The target was tRNA(adenine(34)) deaminase.

Target sequence: MNDEKFMRQAIELSKLAVEHGNEPFGAVLVKDNEVVYTNENQIYTMKDPTFHAEAGLIRRFCMETGIRNLSEYTLYSSCEPCFMCSGAMVWVKLGRLVYAASNLDLEEILEKKGSNCSQMVFEHSNHKPEVCAGILREESINVLKNYFTARRN

Starting minibinder sequence: MTFAEQLARYERRGYPELVVQLAKQIVSHPTDDPNFKKFQARVAAYLAERAAENPRIRRLAAQ

Predicted complex (target, then binder):
């Protein structure tokens, strides 16, 4: 299992998302230790506030491949998925989720409270992925800080 | 957005190495799923077309 390798790719995509005019979130889908799909946050360039890295990956992958059950797949996300993205993971029966920065890390950077974490969705659902949190956490936090702190200035 | 459209955006924005890397990763994935194989075939055809038209893509794909 090469979680750091795949998470590094997701974090690089989060940086590319910023370069492309979007928010700093990236996602990578893996099966049998190989990347099979990727996505960046595209909320601004696609004019769609739901075009998150994770949910967008799931929608695009399923539409493009016809595969609808992701129980054998691992999704790497640079940041813990929100309510919407976590719900998408439940819907496709995702096998494993790996994320770097937590939603608590993001909320601290945003100076906000009450934003949700993936655990709430998974605990109230018929299915939940195996979750591995904090892989390359500090690297992702740095990307988030650079983006969101600069926007306040 | 299809994966080919994503790769086209990367090429337009100056990331030909990423285009080749992602395409090869997808194409090399072992699978028995006929629908994923069709997706792989589309990505492989896209990479071949780009390599024919873009010398930098061709050079990177040959590695």
């Amino acid at each position: 299992m090469n979680d750091e390798k795949f998470m590094r790719q997701a974090i690089e995509l989060s940086k590319l998302a910023v370069e492309h005019g979007n928010e700093p979130f990236g996602a990578v889908l893996v099966k049998d230790n190989e990347v099979v799909y990727t996505n960046e946050n595209q909320i601004y360039t696609m004019k769609d506030p739901t075009f998150h890295a994770e949910a967008g990956l799931i929608r695009r992958f399923c539409m493009e491949t016809g595969i609808r059950n992701l129980s054998e797949y691992t999704l790497y996300s640079s940041c813990e998925p929100c309510f919407m993205c976590s719900g998408a993971m439940v819907w496709v029966k995702l096998g494993r989720l790996v994320y770097a920065a937590s939603n608590l890390d993001l909320e601290e950077i945003l100076e906000k409270k009450g934003s949700n974490c993936s655990q709430m969705v998974f605990e109230h659902s018929n299915h939940k992925p195996e979750v591995c949190a904090g892989i390359l956490r500090e690297e992702s936090i740095n990307v988030l800080k650079n983006y969101f702190t600069a926007r306040r200035n | 957005m299809t994966f080919a459209e994503q790769l086209a955006r990367y090429e337009r924005r100056g990331y030909p190495e990423l285009v080749v890397q992602l395409a090869k990763q997808i194409v090399s994935h072992p699978t028995d799923d006929p629908n994923f194989k069709k997706f792989q075939a589309r990505v492989a055809a896209y990479l071949a077309e780009r390599a024919a038209e873009n010398p930098r893509i061709r050079r990177l794909a040959a590695q």

All structures and binding outcomes described here were predicted by computation, and none was measured.

The first step, Q6R+R13Q, ranked far worse than the starting design, which remained the parent, the best design so far. Binder Q6 had hydrogen-bonded to target T38 and R60, and binder R13 had rested against target H20. The variant could not be placed reliably. An arginine beside target R60 may have been repelled, but the two changes were not separated.

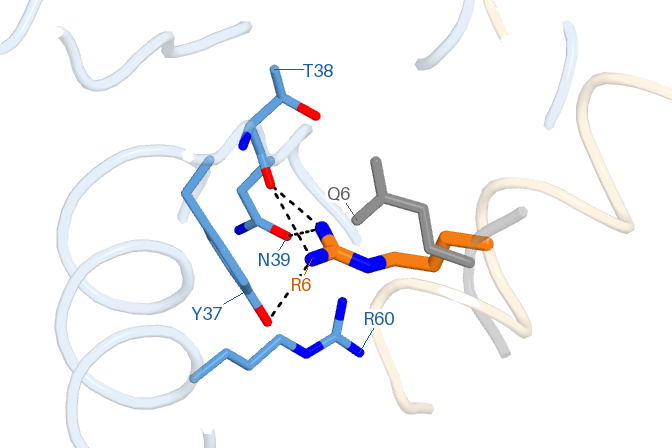
Q6R near target Y37, T38 and R60, with the old side chain gray, the new one orange and target residues blue. Only one of the repeated predictions is pictured each time, with dashes for its possible hydrogen bonds; a bond that most other predictions lack is treated as absent in the text.

Y10H was predicted to bind much more weakly. The binder's tyrosine had lain against target H20 and E40 and hydrogen-bonded to E40, whereas histidine gave no dependable model of the complex. Although also aromatic and polar, histidine is shorter and probably could not reach as far as the tyrosine hydroxyl.

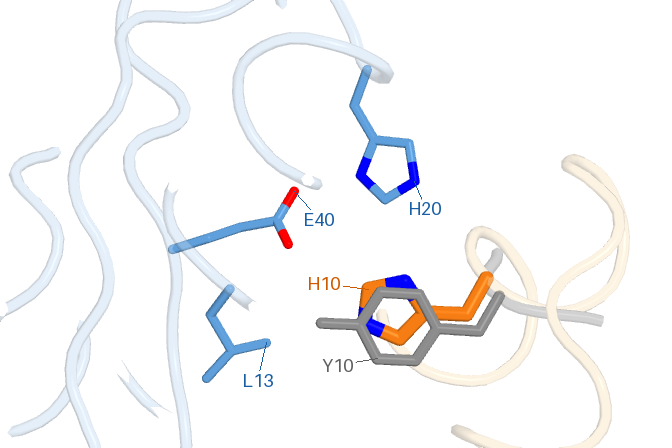
Y10H with target L13, H20 and E40.

The calculation favored Y15Q+N35R, which became the parent. Binder Y15 had touched target L16 and hydrogen-bonded to E19; glutamine gave up L16 but bonded to both E19 and H20, as suits an amide that can donate and accept. In the binder's third helix, N35 had only grazed target T65, while the longer R35 lay against I67. Binder L22 also gained contact with target Y37 and T38, though some contacts elsewhere lapsed. Either change could have supplied the benefit.

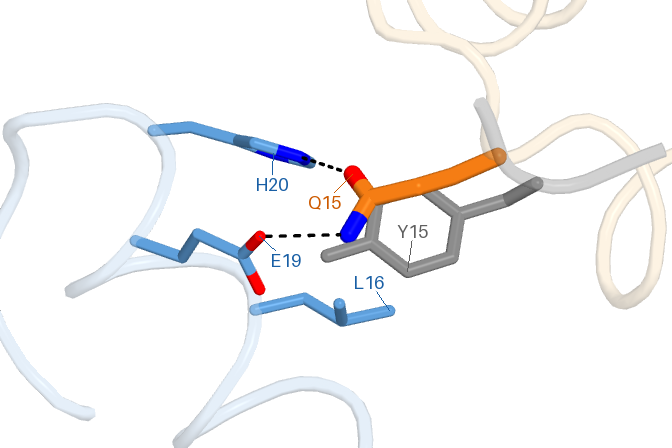
Y15Q with target L16, E19 and H20.

L22R+Q25E ranked worse than this new parent. In the binder's second helix, arginine traded the leucine's contacts with target Y37 and T38 for a hydrogen bond to T38, while binder Q6 lost its own bond to that threonine. Binder E25, like the glutamine before it, only skimmed the target. Competition for T38 may have contributed, as may the cost of bringing charges into the interface.

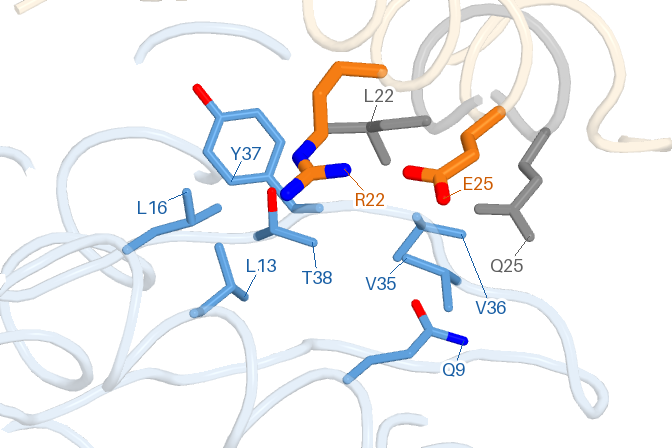
L22R+Q25E with target Q9, V35, Y37 and T38.

R13I+Q15F was strongly disfavored. Binder I13 still met target H20, but F15 lay against target L16 and could not make the glutamine's hydrogen bonds to E19 and H20. This suggested that polar bonding mattered more to this binder loop than covering L16, although the loss of R13 may have shared the blame.

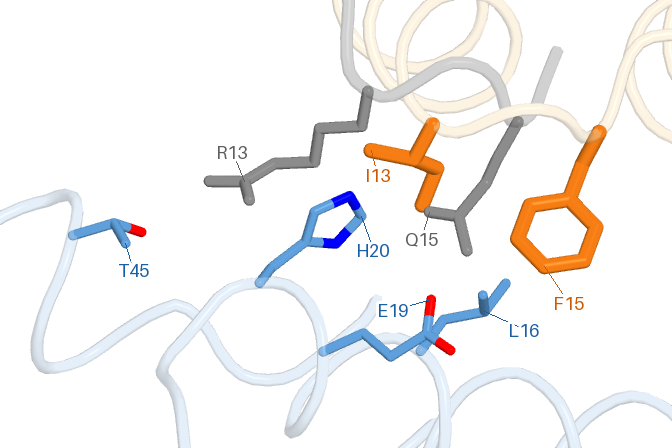
R13I+Q15F with target L16, E19 and H20.

With I26G, predicted binding was far weaker. The isoleucine in the binder's second helix had sat against V36 on a target strand, and without it no convincing binding arrangement emerged. Glycine removes the hydrophobic side chain and also tends to destabilize helices, so both the contact and the fold may have suffered.

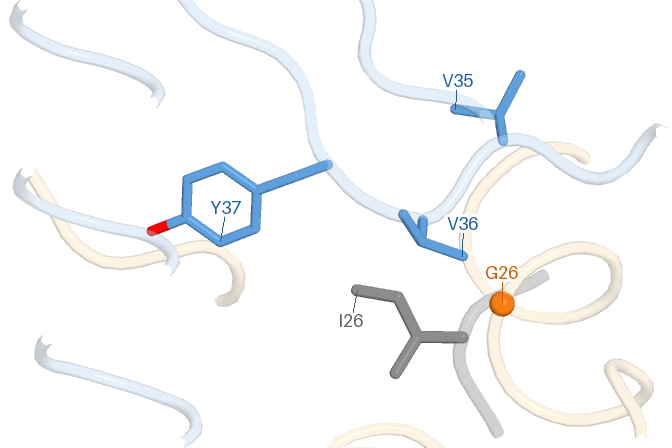
I26G with target V35, V36 and Y37.

Q25L+R35S ranked far below the parent. Binder Q25 had only brushed target E34 and V35, while binder R35 had leaned on I67. The variant's position on the target was uncertain. Serine was probably too short to reach I67, but this step could not apportion the loss between the changes.

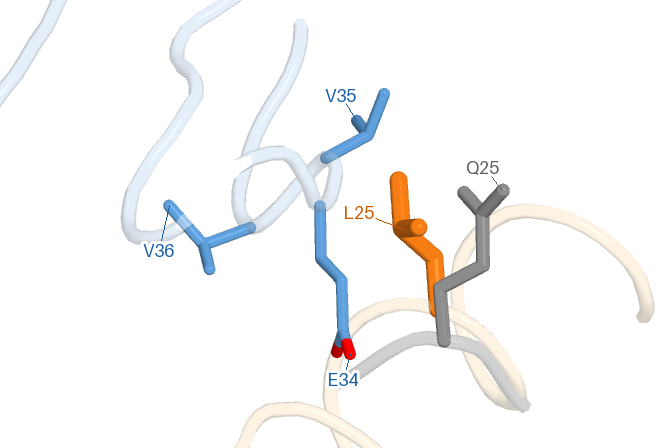
Q25L, with the variant overlaid on the parent's pose, near target E34, V35 and V36.

The calculation strongly disfavored R9H. Binder R9 had made only glancing contact with target Q42, T45 and M46, and histidine kept no persistent contact. Other interactions disappeared too, including binder M1 against target Q42 and the bond from binder Q6 to target T38. The binder's N-terminal end may have loosened, but the arginine's own light contacts did not explain so large a drop.

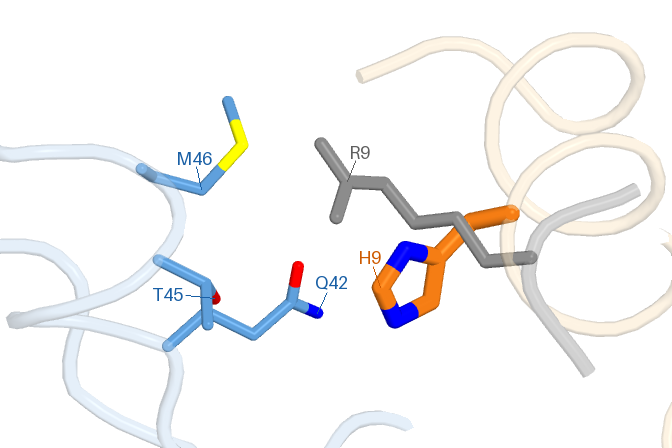
R9H with target Q42, T45 and M46.

Y10L+D33M was expected to bind far more weakly. No trustworthy complex was obtained. Leucine could not reproduce the hydrogen bond from binder Y10 to target E40, whereas binder D33 had scarcely reached target I67. Position 10 was therefore the likelier cause, though the pair alone could not establish that.

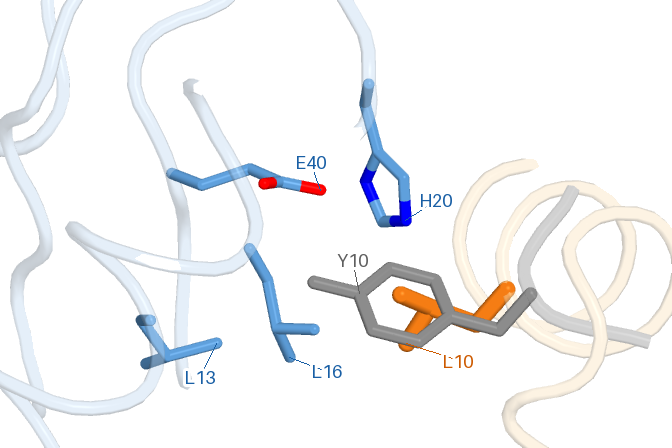
Y10L, with the variant overlaid on the parent's pose, near target L13, L16, H20 and E40.

F3L ranked about level with the parent and was not kept. The binder's hydrogen bond to target E64 survived, as expected for one made by the backbone, and leucine added contact with target Y37. Gains and losses elsewhere may have balanced out. An aromatic ring seemed unnecessary here.

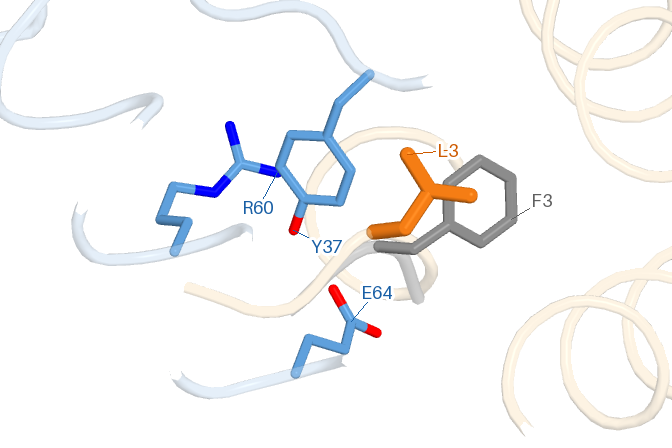
F3L with target Y37, R60 and E64.

R13V was predicted to bind more weakly. Binder R13 had lain along target H20, which the short valine hardly reached. Length probably mattered, and so may shape: valine, like the isoleucine tried earlier, branches close to the backbone and suits a helix less well than arginine.

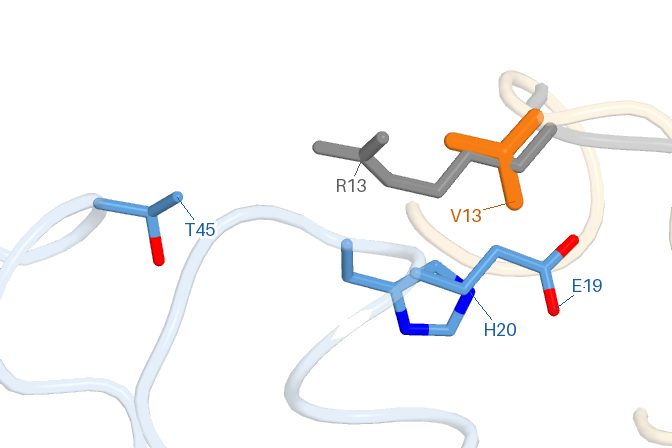
R13V with target E19, H20 and T45.

Q25W was disfavored by the calculation. Tryptophan made fuller contact than the binder's glutamine had, settling against target Q9 and V35, but nearby binder L22 lost touch with target Y37 and T38. The bulky ring may have shifted the second helix, so that a local gain cost more than it returned.

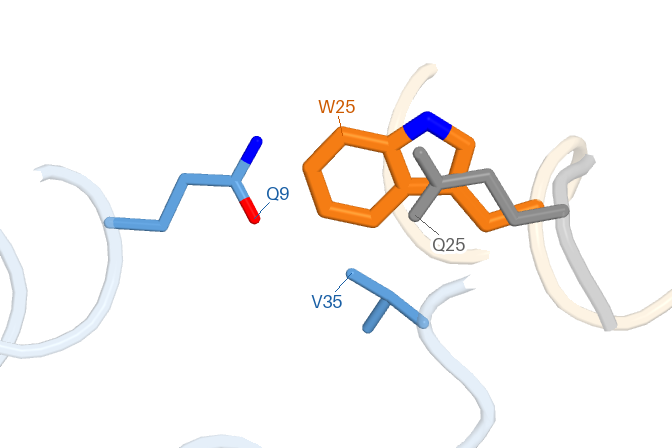
Q25W with target Q9 and V35.

Q15I+Q25L ranked much worse. The model found no reliable placement for it. Isoleucine could not replace the hydrogen bonds from binder Q15 to target E19 and H20, echoing the phenylalanine result. However, Q25L had also appeared in an earlier strongly disfavored pair, so neither change could be singled out.

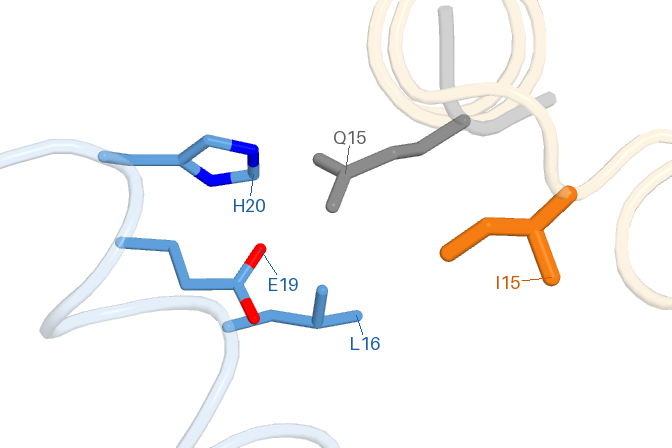
Q15I with target L16, E19 and H20.

On its own, Y10L was predicted to bind much more weakly. Replacing the binder's tyrosine, with its contact to target H20 and its bond to E40, again left the complex ill-defined. This step showed that Y10L sufficed for a large loss without D33M, and implied that hydrophobic bulk alone was not enough here.

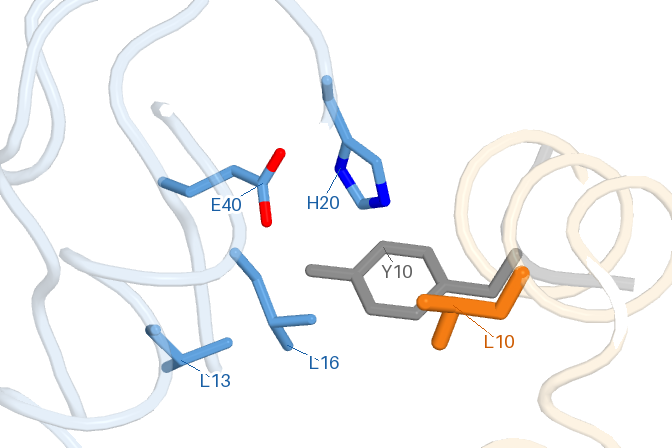
Y10L with target L13, L16, H20 and E40.

F36Y was predicted to bind more tightly and became the parent, carrying Y15Q and N35R with it. The ring in the binder's third helix stayed against target V36, F61 and I67, while its new hydroxyl hydrogen-bonded to the backbone of V36. The gain plausibly came from satisfying a polar group on the target strand without giving up hydrophobic contact. Other contacts shifted as well, with binder R9 regaining a bond to target Q42 and binder L22 leaving Y37 and T38.

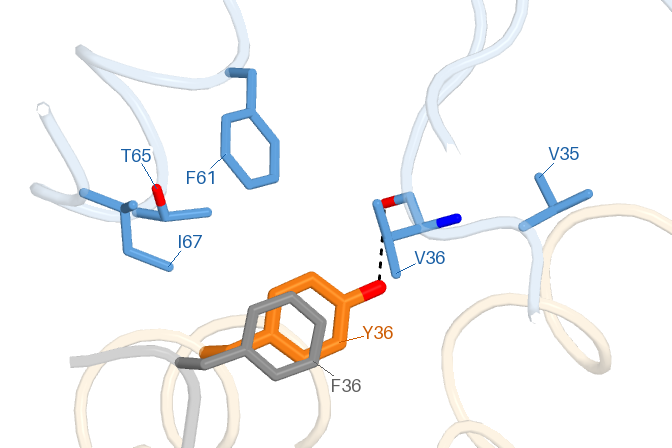
F36Y with target V36, F61 and I67.

Against that parent, Q25M+I26F ranked worse. Binder M25 kept contact with target V35 but lacked the hydrogen bond to target Q9 that glutamine made in this parent. Binder F26 reached target Y37 as well as V36, while binder F3 lost its place on Y37. The missing bond or crowding by the larger ring could have been responsible.

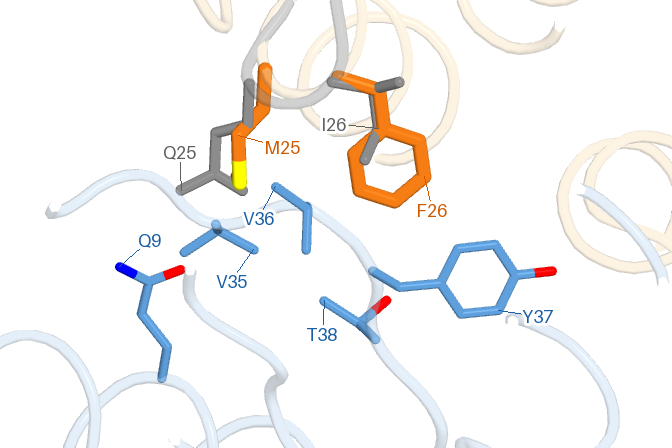
Q25M+I26F with target Q9, V35, V36 and Y37.

The calculation disfavored Q6E+Y36L. Binder E6 formed a salt bridge with target R60 and a hydrogen bond to Q42, but no longer bonded to T38, and binder M1 and T2 lost contacts with R60. Binder L36 kept the tyrosine's hydrophobic partners without its bond to the target V36 backbone. The new charge pair apparently did not offset the combined losses.

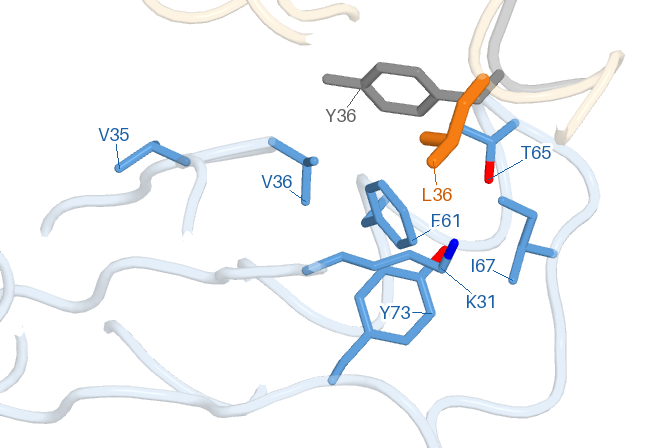
Y36L with target V36, F61 and I67.

For Y10N, predicted binding was far weaker. The binder could not be positioned with any certainty. Asparagine can form hydrogen bonds, but it was probably too short to span target H20 and E40 as tyrosine had. Together with histidine and leucine, it suggested that this site needed both a large ring and a far-reaching polar tip.

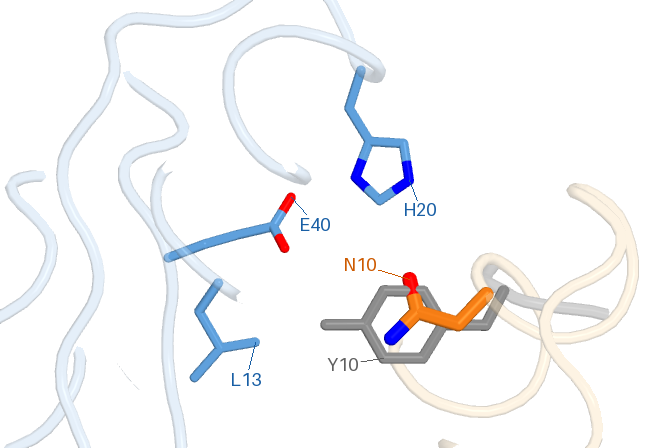
Y10N with target L13, H20 and E40.

R42K left the ranking essentially unchanged, and the parent was retained. Binder R42 had hydrogen-bonded to the backbone of target E64, whereas lysine found no lasting partner. That bond seemed to contribute little, perhaps because water could readily replace it.

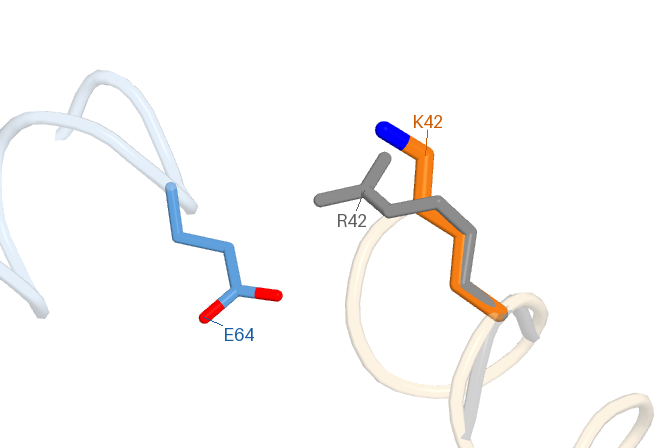
R42K with target E64.

The best design overall carried Y15Q+N35R+F36Y. It ranked far better than the start, and its interface was predicted with confidence.

Final sequence: MTFAEQLARYERRGQPELVVQLAKQIVSHPTDDPRYKKFQARVAAYLAERAAENPRIRRLAAQ

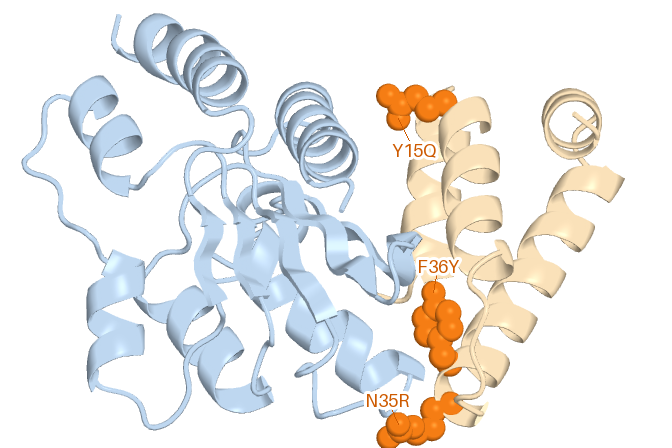
The whole final complex, with the target pale blue, the binder pale orange and the side chains changed by Y15Q+N35R+F36Y as orange spheres.

Against this target, the predictions favored a binder that combined hydrophobic contact with well-placed hydrogen bonds. Single changes gave the clearest evidence: tyrosine at binder position 10 for target H20 and E40, isoleucine at 26 for target V36, and tyrosine at 36 to cover target V36, F61 and I67 while bonding to the V36 backbone. Long arginines were also preferred at binder positions 9 and 13. Paired changes gave less direct support to glutamine at 15 for target E19 and H20, glutamine at 6 for target T38 and R60, and arginine at 35 for target I67.

The predictions tolerated leucine at binder position 3 and lysine at 42. They argued against shortening binder residues 9, 10, 13 or 26, against tryptophan at 25 and, more tentatively, against a purely hydrophobic residue at 15 or added charge or bulk along the second helix.